# Reading the helix-and-strand site on RsmD

The most distinctive residue of this site is a glutamate on a helix of the target, where one loop of the starting binder gathers its hydrogen bonds. The target is RsmD from Bacillaceae, the enzyme that methylates guanine 966 of 16S rRNA, and the binder is a nanobody. Structures and outcomes alike are computed here; nothing was measured. Numbering simply runs along each chain as shown, not by an antibody scheme.

Target sequence: MRVIAGDLKGRYIKTAKGLKTRPTSDKLKEAIFHKIGPFFDGGNCLDLFAGSGSLGIEAISRGVDHTVFIDQSIDAIRTIEQNVTQFNIKNKCEIYRNDAFRALHILSKKNMKFDLVLLDPPYDKINYGKLMKALENVDILNDNCIVYIEHRPDEKLSIRDGIFTIKDEKKINSTTSITILEKRKMGV

Starting binder sequence: EVQLLESGGGLVQPGGSLRLSCAASGRTASNLAYGWFRQAPGKGREFVATISLGGIITYYGDSVKGRFTISRDNSKNTAYLQMNSLRAEDTAVYYCAADPLYSPRGPNESFYEYWGQGTQVTVSS

Co-folded model of the target and the binder:
Amino acid sequence: MRVIAGDLKGRYIKTAKGLKTRPTSDKLKEAIFHKIGPFFDGGNCLDLFAGSGSLGIEAISRGVDHTVFIDQSIDAIRTIEQNVTQFNIKNKCEIYRNDAFRALHILSKKNMKFDLVLLDPPYDKINYGKLMKALENVDILNDNCIVYIEHRPDEKLSIRDGIFTIKDEKKINSTTSITILEKRKMGV
Amino acid sequence: EVQLLESGGGLVQPGGSLRLSCAASGRTASNLAYGWFRQAPGKGREFVATISLGGIITYYGDSVKGRFTISRDNSKNTAYLQMNSLRAEDTAVYYCAADPLYSPRGPNESFYEYWGQGTQVTVSS
């Protein structure tokens, strides 16, 4: 697996042993960032189910100022630390080991705000409706924040009547769909 | 809630060594980045060292670089500060600090949520 574009283009990303989540393919990552980028002029990224950090590192390579990486697995955390060290980007990275719901509350208490949120949770281990509600309630999203979500095609996200506009939905294959949301601008 | 307990302080001659320990307990004690800070009499609190959750990223204050080493044992939820080539100016109360979020801003004491009571290190001839 490699960084597809930007300042780190072509660099190899180490993958964590023992992770039970499917790593994002180079082709899928290219398609994702074509839709949400392709490049960024600064901003803060949250990689909430980070794994090896592939998505959050790609965002940094494409111009995001900082990424916060979250994962429950110590093996994932160590892999992220190795990757950001070898790429000499550790000054752009904050790293946290916890479950996603506890992490969202802590980020809110630290008054952190994000312009890009990347959600690639492990299949059948997360209630997406509960996740989306938690994300709305903790007030960590800047206006016009882009949220990327990888999910099963039949997954119910429960985002109607909320703070998000659907920017794109696409079925990638029989097991995988992506949804891209934007947080509505407040007070306009 | 996390509690931190420092140990290993004491009296030591110049040029000597000490190892401080910081044992973490509580619900999330396995999920911490650690820092060491110190406060000499009449001075503000000074950053000494920090170590990331995975133990791969470390950072040291300029006054201790090359003499002090931070490490961790995740099986014991414990951080260590190995202090070598001690000098009189290293005399201080040493505090363990911890936070669930590792950040480059970790050298700033305000970023740490949890603090120990401190352990006295005295370097005297």
């Amino acid at each position: 697996m490699r960084v597809i574009a930007g300042d780190l283009k072509g660099r190899y990303i180490k993958t964590a042993k023992g992770l039970k989540t499917r790593p994002t393919s180079d082709k899928l990552k290219e398609a994702i960032f074509h839709k949400i980028g392709p490049f960024f002029d600064g901003g803060n990224c949250l990689d909430l189910f980070a794994g090896s950090g592939s998505l959050g590192i790609e965002a940094i390579s494409r111009g995001v100022d900082h990424t916060v990486f979250i994962d429950q697995s110590i093996d994932a955390i160590r892999t992220i630390e190795q990757n950001v060290t070898q790429f000499n980007i550790k000054n752009k990275c904050e790293i946290y080991r916890n479950d996603a719901f506890r992490a969202l509350h802590i980020l809110s208490k630290k008054n952190m705000k994000f312009d890009l949120v990347l959600l690639d949770p492990p299949y059948d281990k997360i209630n997406y409706g509960k996740l989306m509600k938690a994300l709305e309630n903790v007030d960590i999203l800047n206006d016009n924040c882009i949220v990327y979500i990888e999910h099963r095609p039949d997954e119910k996200l429960s985002i109607r009547d909320g703070i998000f506009t659907i920017k794109d939905e696409k079925k990638i294959n029989s097991t995988t769909s992506i949804t891209i949301l934007e947080k509505r601008k407040m007070g306009v | 809630e996390v509690q931190l307990l420092e140990s290993g302080g004491g009296l030591v001659q110049p040029g000597g060594s000490l190892r401080l320990s910081c044992a973490a307990s509580g619900r999330t004690a396995s999920n911490l980045a650690y820092g060491w800070f110190r406060q000499a009499p009449g001075k503000g609190r000074e950053f000494v060292a920090t170590i990331s959750l995975g133990g791969i990223i470390t950072y040291y204050g300029d006054s201790v670089k090359g003499r002090f080493t931070i490490s961790r044992d995740n099986s014991k939820n414990t951080a260590y500060l190995q202090m070598n080539s001690l000098r009189a100016e290293d005399t201080a109360v040493y505090y363990c600090a911890a936070d669930p979020l590792y950040s480059p801003r970790g050298p700033n004491e305000s970023f740490y949520e949890y603090w120990g009571q401190g352990t006295q290190v005295t370097v005297s001839s």

That glutamate is target E81. In the starting model, S52, G54 and I56 in the binder's CDR2 hydrogen-bonded to it, the last two through their backbones. CDR3 ran along a target strand: D99 formed a salt bridge with K110, L101 lay against Y96, and R105 paired with E94. N31 in CDR1 reached R97. This start was the first incumbent.

## The E81 helix and the Y96 strand

The first variant joined I57L in CDR2 with P104R in CDR3. The binder's I57 had rested on target E81 and K90, and P104 on N91. The pair is predicted to be badly harmful, so the incumbent stayed. The model gave no trustworthy placement for either new side chain. Arginine may have brought unwelcome positive charge near K90, though the two swaps cannot be separated.

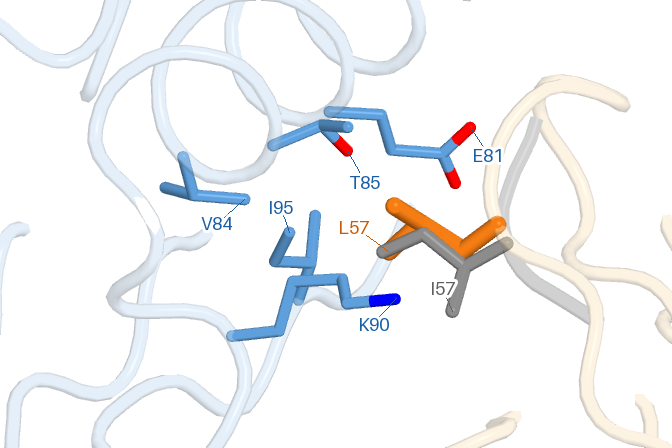
I57L on the binder, with the old side chain in gray, the new one in orange and target residues including E81, V84 and K90 in blue. The close-ups each come from a single predicted structure, whose polar contacts are dashed; only those that persist from model to model count as bonds in the text.

Next came N31V/D99H/L101Y. N31 had hydrogen-bonded to target R97, D99 had formed the salt bridge with K110, and L101 had lain against Y96, K110 and M112. This variant is expected to be a far weaker binder, and the incumbent was kept. No reliable new contacts could be read. One plausible cause is the loss of aspartate's negative charge opposite K110, but any of the three could be responsible.

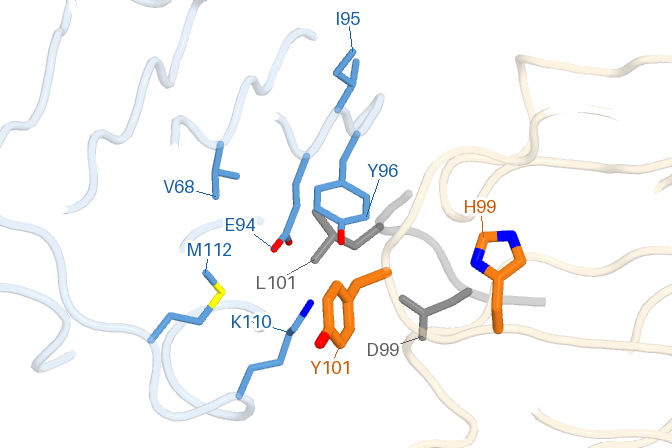
L101Y and D99H on the binder, near target Y96, K110 and M112.

The third variant, G55Y/I56F, stayed within CDR2. G55 had only grazed target E81, while I56 covered R78, E81 and Q82 and gave E81 a backbone hydrogen bond. By the score it was far inferior, and the incumbent held. The modelled complex did not settle convincingly. Two large aromatic rings side by side may simply have been too bulky for this stretch against the helix.

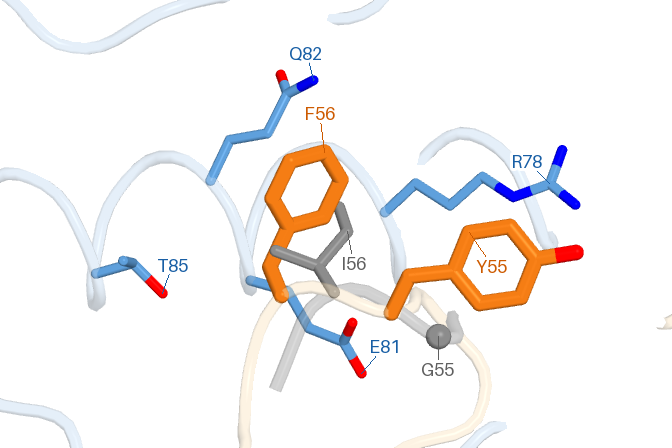
I56F and G55Y on the binder, facing target R78, E81 and Q82.

S52Y/G54N/L101Y followed. S52 had hydrogen-bonded to target E81, G54 had done so through its backbone, and L101 had covered Y96, K110 and M112. The swaps are expected to reduce affinity severely, leaving the incumbent in place. Again the pose was too uncertain to interpret. Tyrosine's extra size at 52 or 101 is a possible reason, and L101Y had now appeared in two failing combinations without being tested alone.

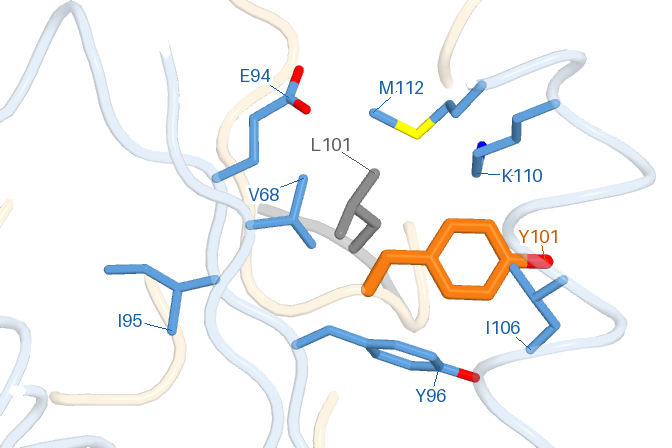
L101Y on the binder, with the variant laid onto the earlier design's pose, near target Y96, K110 and M112.

## R78, Y96 and the K90 loop

G54S/Y59D/P100L began from the same start. G54 offered target E81 its backbone hydrogen bond, Y59 had no steady contact, and P100 lay on Y96. The modelled interface improves, and this variant became the incumbent. S54 kept the backbone bond, added another hydrogen bond to E81 and touched R78; D59 still had no steady partner, and L100 stayed on Y96. Serine's small polar side chain plausibly suits the charged helix, but the gain belongs to the trio.

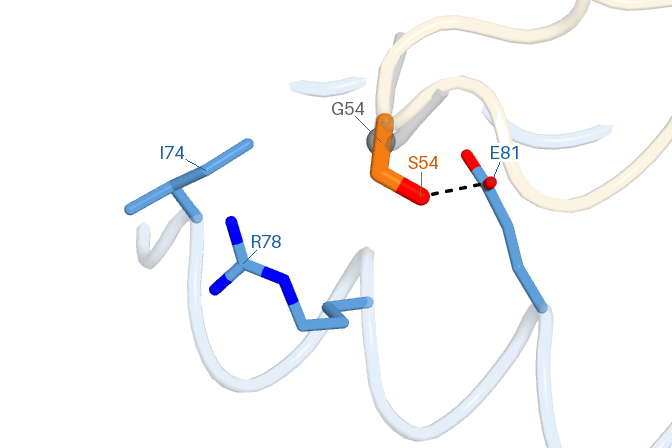
G54S on the binder, beside target R78 and E81.

The next variant was N31H/L101I/Y102N. In the new incumbent, N31 only brushed target R97, L101 touched E94, Y96 and K110, and Y102 lay on I95 while sharing a backbone-to-backbone hydrogen bond with it. The outcome is predicted to be strongly harmful, and the incumbent did not change. No dependable contacts emerged. Losing the aromatic ring at 102 may have hurt, yet this variant alone cannot say which swap did the damage.

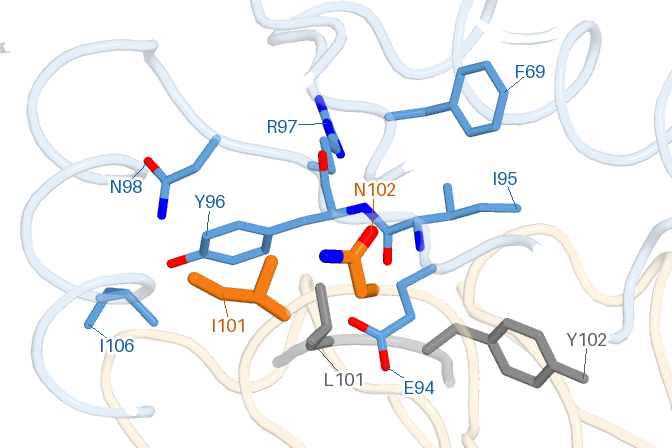
L101I and Y102N on the binder, with the variant laid onto the earlier design's pose, near target E94, I95 and Y96.

L101I was then made by itself, on the same incumbent, where L101 touched target E94, Y96 and K110. Alone, the swap is predicted to be helpful, and it was carried forward. I101 stayed on Y96 and K110 but let go of E94, while P104 picked up a contact with K90. Isoleucine keeps a greasy surface against the tyrosine, which fits the result without fully explaining it. It also shows that I101 need not have sunk the previous combination.

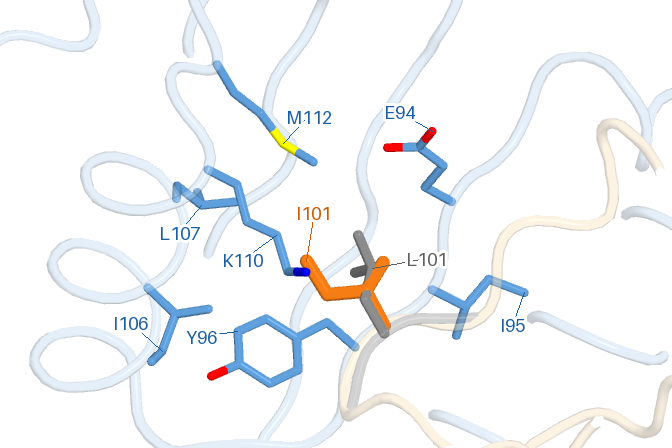
L101I on the binder, against target Y96 and K110.

P104A/G106N changed two CDR3 positions. P104 lay on target K90, and G106 had no steady contact. The pair is expected to be a far stronger binder and became the incumbent. A104 still touched K90, and N106 just reached E94. Elsewhere, S52 settled against E81, I57 against V84, and T58 gave K90 a backbone hydrogen bond. Alanine's smaller size may have let the loops sit closer, though G106N shares the credit.

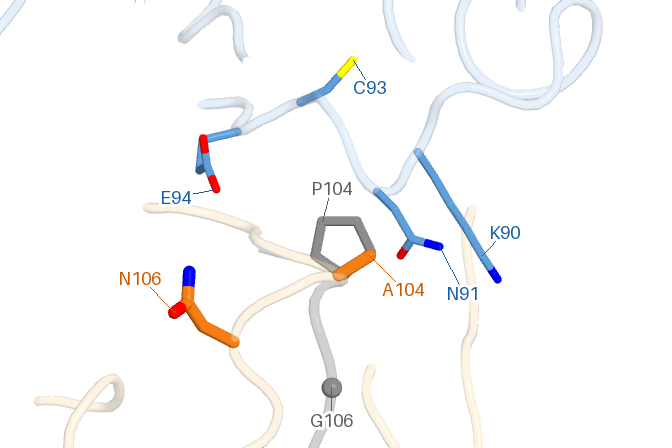
P104A and G106N on the binder, near target K90, N91 and E94.

## H66, E94 and I95

S52L/R105K tested both loops. S52 hydrogen-bonded to target E81 and lay against it; R105 hydrogen-bonded to H66, covered H66 and N91, and held a salt bridge with E94. The modelled interface deteriorates sharply, and the incumbent remained. The new contacts could not be trusted. Leucine cannot hydrogen-bond to E81 through its side chain, a likely cost, while the share owed to lysine is unknown.

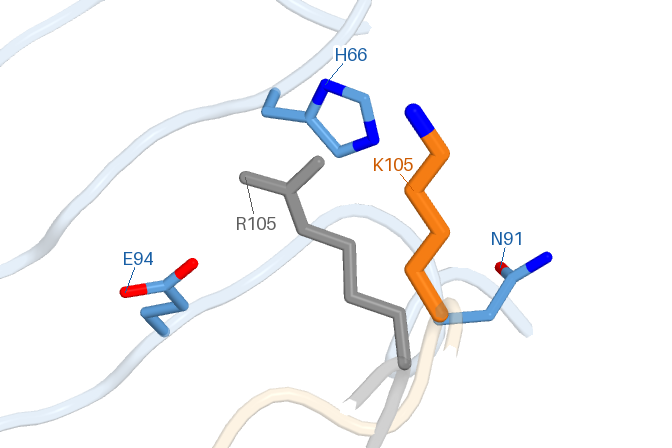
R105K on the binder, near target H66, N91 and E94.

In Y102G/R105W, the first swap removed a residue that lay on target I95 and bonded to it backbone to backbone. The second replaced the arginine that engaged H66, N91 and E94. This variant is predicted to be greatly inferior, so nothing was carried forward. The model offered no firm pose. Tryptophan lacks the positive charge that had paired with E94, which is a reasonable partial explanation.

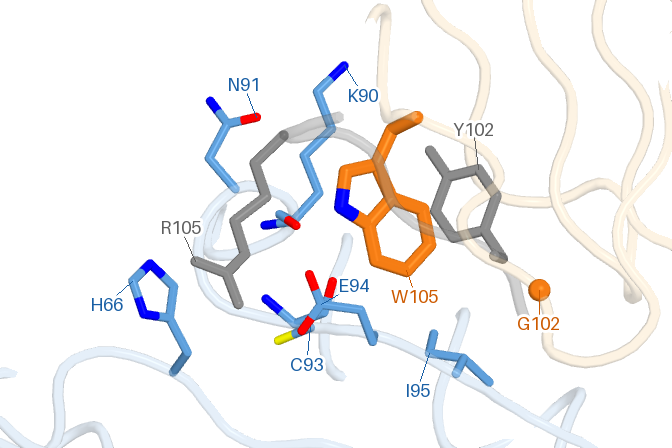
R105W and Y102G on the binder, with the variant laid onto the earlier design's pose, near target H66, N91, E94 and I95.

S30D/Y102F/P107R came next. S30 and P107 had no steady contacts, while Y102 lay on target I95 and shared the backbone hydrogen bond. The swaps are expected to enhance affinity, and the variant became the incumbent. D30 only skimmed R97, R107 found no steady partner, and F102 kept the backbone bond but not the packing on I95. Opposite charges at D30 and R97 may help a little; otherwise the contacts do not account for the gain.

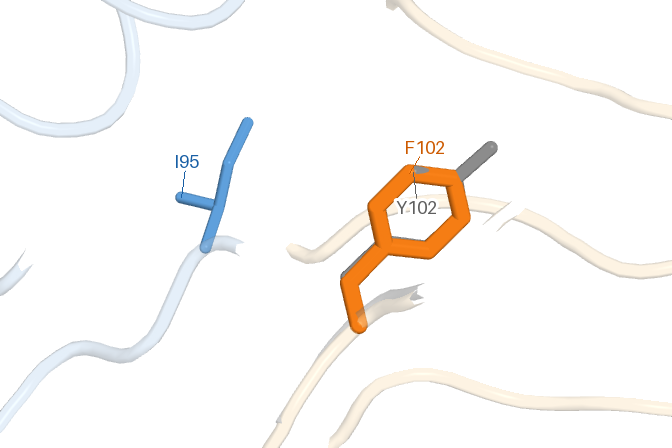
Y102F on the binder, beside target I95.

## K90, K110 and the edges of the site

L100P/A104P restored the starting residue at two positions. L100 had lain on target Y96, and A104 on K90. Together they are predicted to be very harmful, and the incumbent stayed. P100 remained on Y96, but P104 moved from K90 to N91 and C93. CDR2 lost S52's packing on E81, I56's backbone bond to E81 and I57's contact with V84, though L53 gained I95. Rigid prolines may have shifted the loop, with the blame unassigned between them.

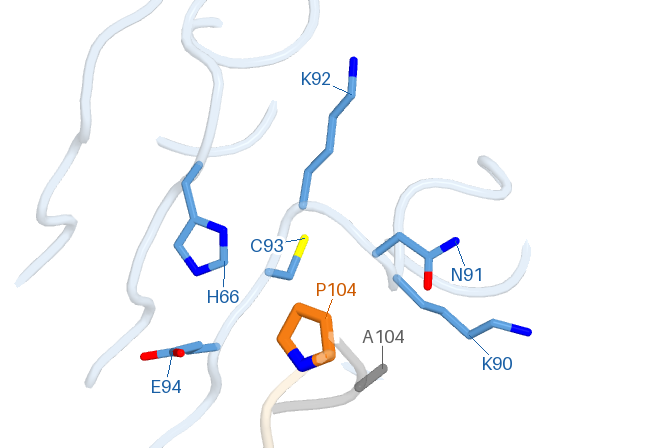
A104P on the binder, near target K90, N91 and C93.

R105N stood alone. R105 had hydrogen-bonded to target H66, covered H66 and N91, and formed a salt bridge with E94. By the score this single swap was far inferior, and the incumbent held. N105 made no steady contact at all. S52's packing on E81, I57's on V84 and T58's backbone bond to K90 also went, while L53 gained I95. Asparagine is shorter and uncharged, so it likely cannot replace the arginine.

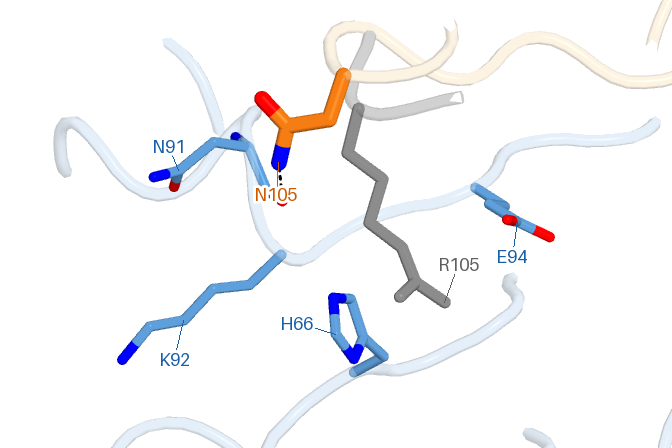
R105N on the binder, near target H66, N91 and E94.

D99L/A104K altered the two ends of the CDR3 contact. D99 held the salt bridge with target K110, and A104 lay on K90. The variant is expected to be a much weaker binder and was not kept. L99 touched nothing steadily, and K104 spread over K90 and N91. The binder's E113 formed a salt bridge with K110 instead, N31 switched its hydrogen bond to the backbone of R97, and L53 gained I95. S52's packing and I56's backbone bond, both on E81, were lost. Placing lysine beside K90 probably adds repulsion.

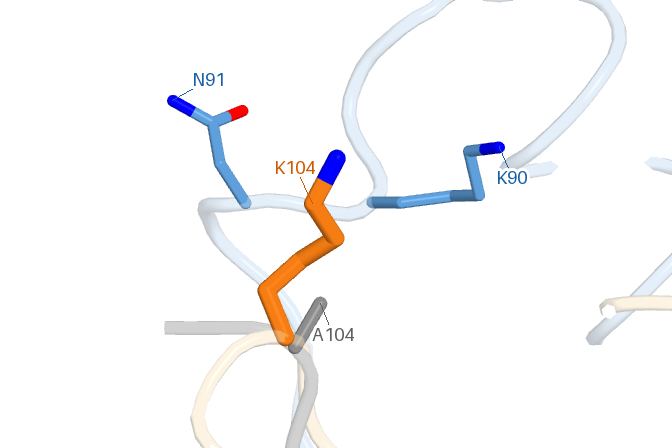
A104K on the binder, near target K90 and N91.

D30G/S54Y/F102Q touched all three loops. D30 had skimmed target R97, S54 had lain on R78 with a backbone bond to E81, and F102 had bonded to I95 backbone to backbone. The combination is predicted to be severely harmful, and the incumbent was retained. Its pose was too unsure to give contacts. Tyrosine's bulk at 54 is one possible culprit among three.

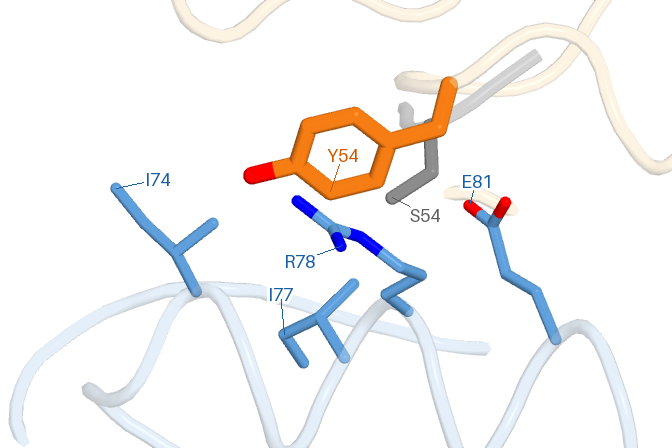
S54Y on the binder, facing target R78 and E81.

The overall best was therefore the S30D/Y102F/P107R variant, which also carries G54S, Y59D, P100L, L101I, P104A and G106N. It is predicted to be far superior to the start.

Final binder sequence: EVQLLESGGGLVQPGGSLRLSCAASGRTADNLAYGWFRQAPGKGREFVATISLSGIITDYGDSVKGRFTISRDNSKNTAYLQMNSLRAEDTAVYYCAADLIFSARNRNESFYEYWGQGTQVTVSS

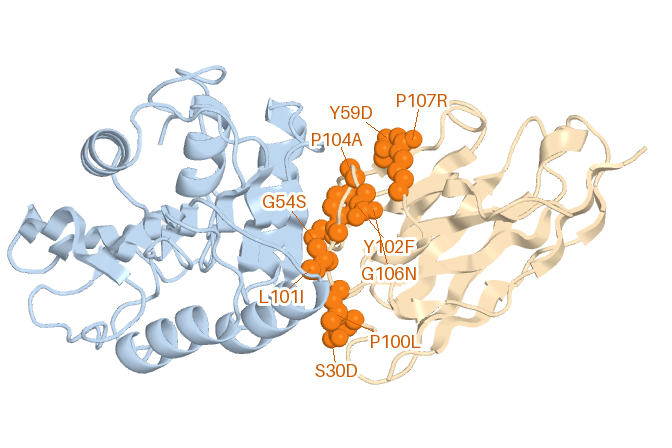
The whole final complex, with the target in pale blue, the binder in pale orange and the side chains that differ from the start as orange spheres.

## What this target wants from a binder

The clearest lesson is at binder position 105. The predictions favor a long, positively charged arginine there, reaching target H66, N91 and E94. Asparagine failed alone; lysine and tryptophan failed in company.

At 101, they favor a branched aliphatic side chain against Y96 and K110. Isoleucine improved on leucine in isolation, while tyrosine appeared only in failing groups. At 102, an aromatic residue is favored beside I95: phenylalanine came with a gain, whereas asparagine, glycine and glutamine each came with losses.

Facing E81 and R78, small polar side chains at 52 and 54 look best, with isoleucine kept at 56 and 57. Larger replacements at 52 and 54 all fared badly, but never alone. In the final model, D59 forms a salt bridge with K90, and D99 keeps its own with K110, so acidic residues suit both places.

At 104, the predictions favor small alanine over proline, arginine or lysine, though every swap there had company. The safest reading is to avoid added positive charge near K90, bulk against the helix, and any loss of R105.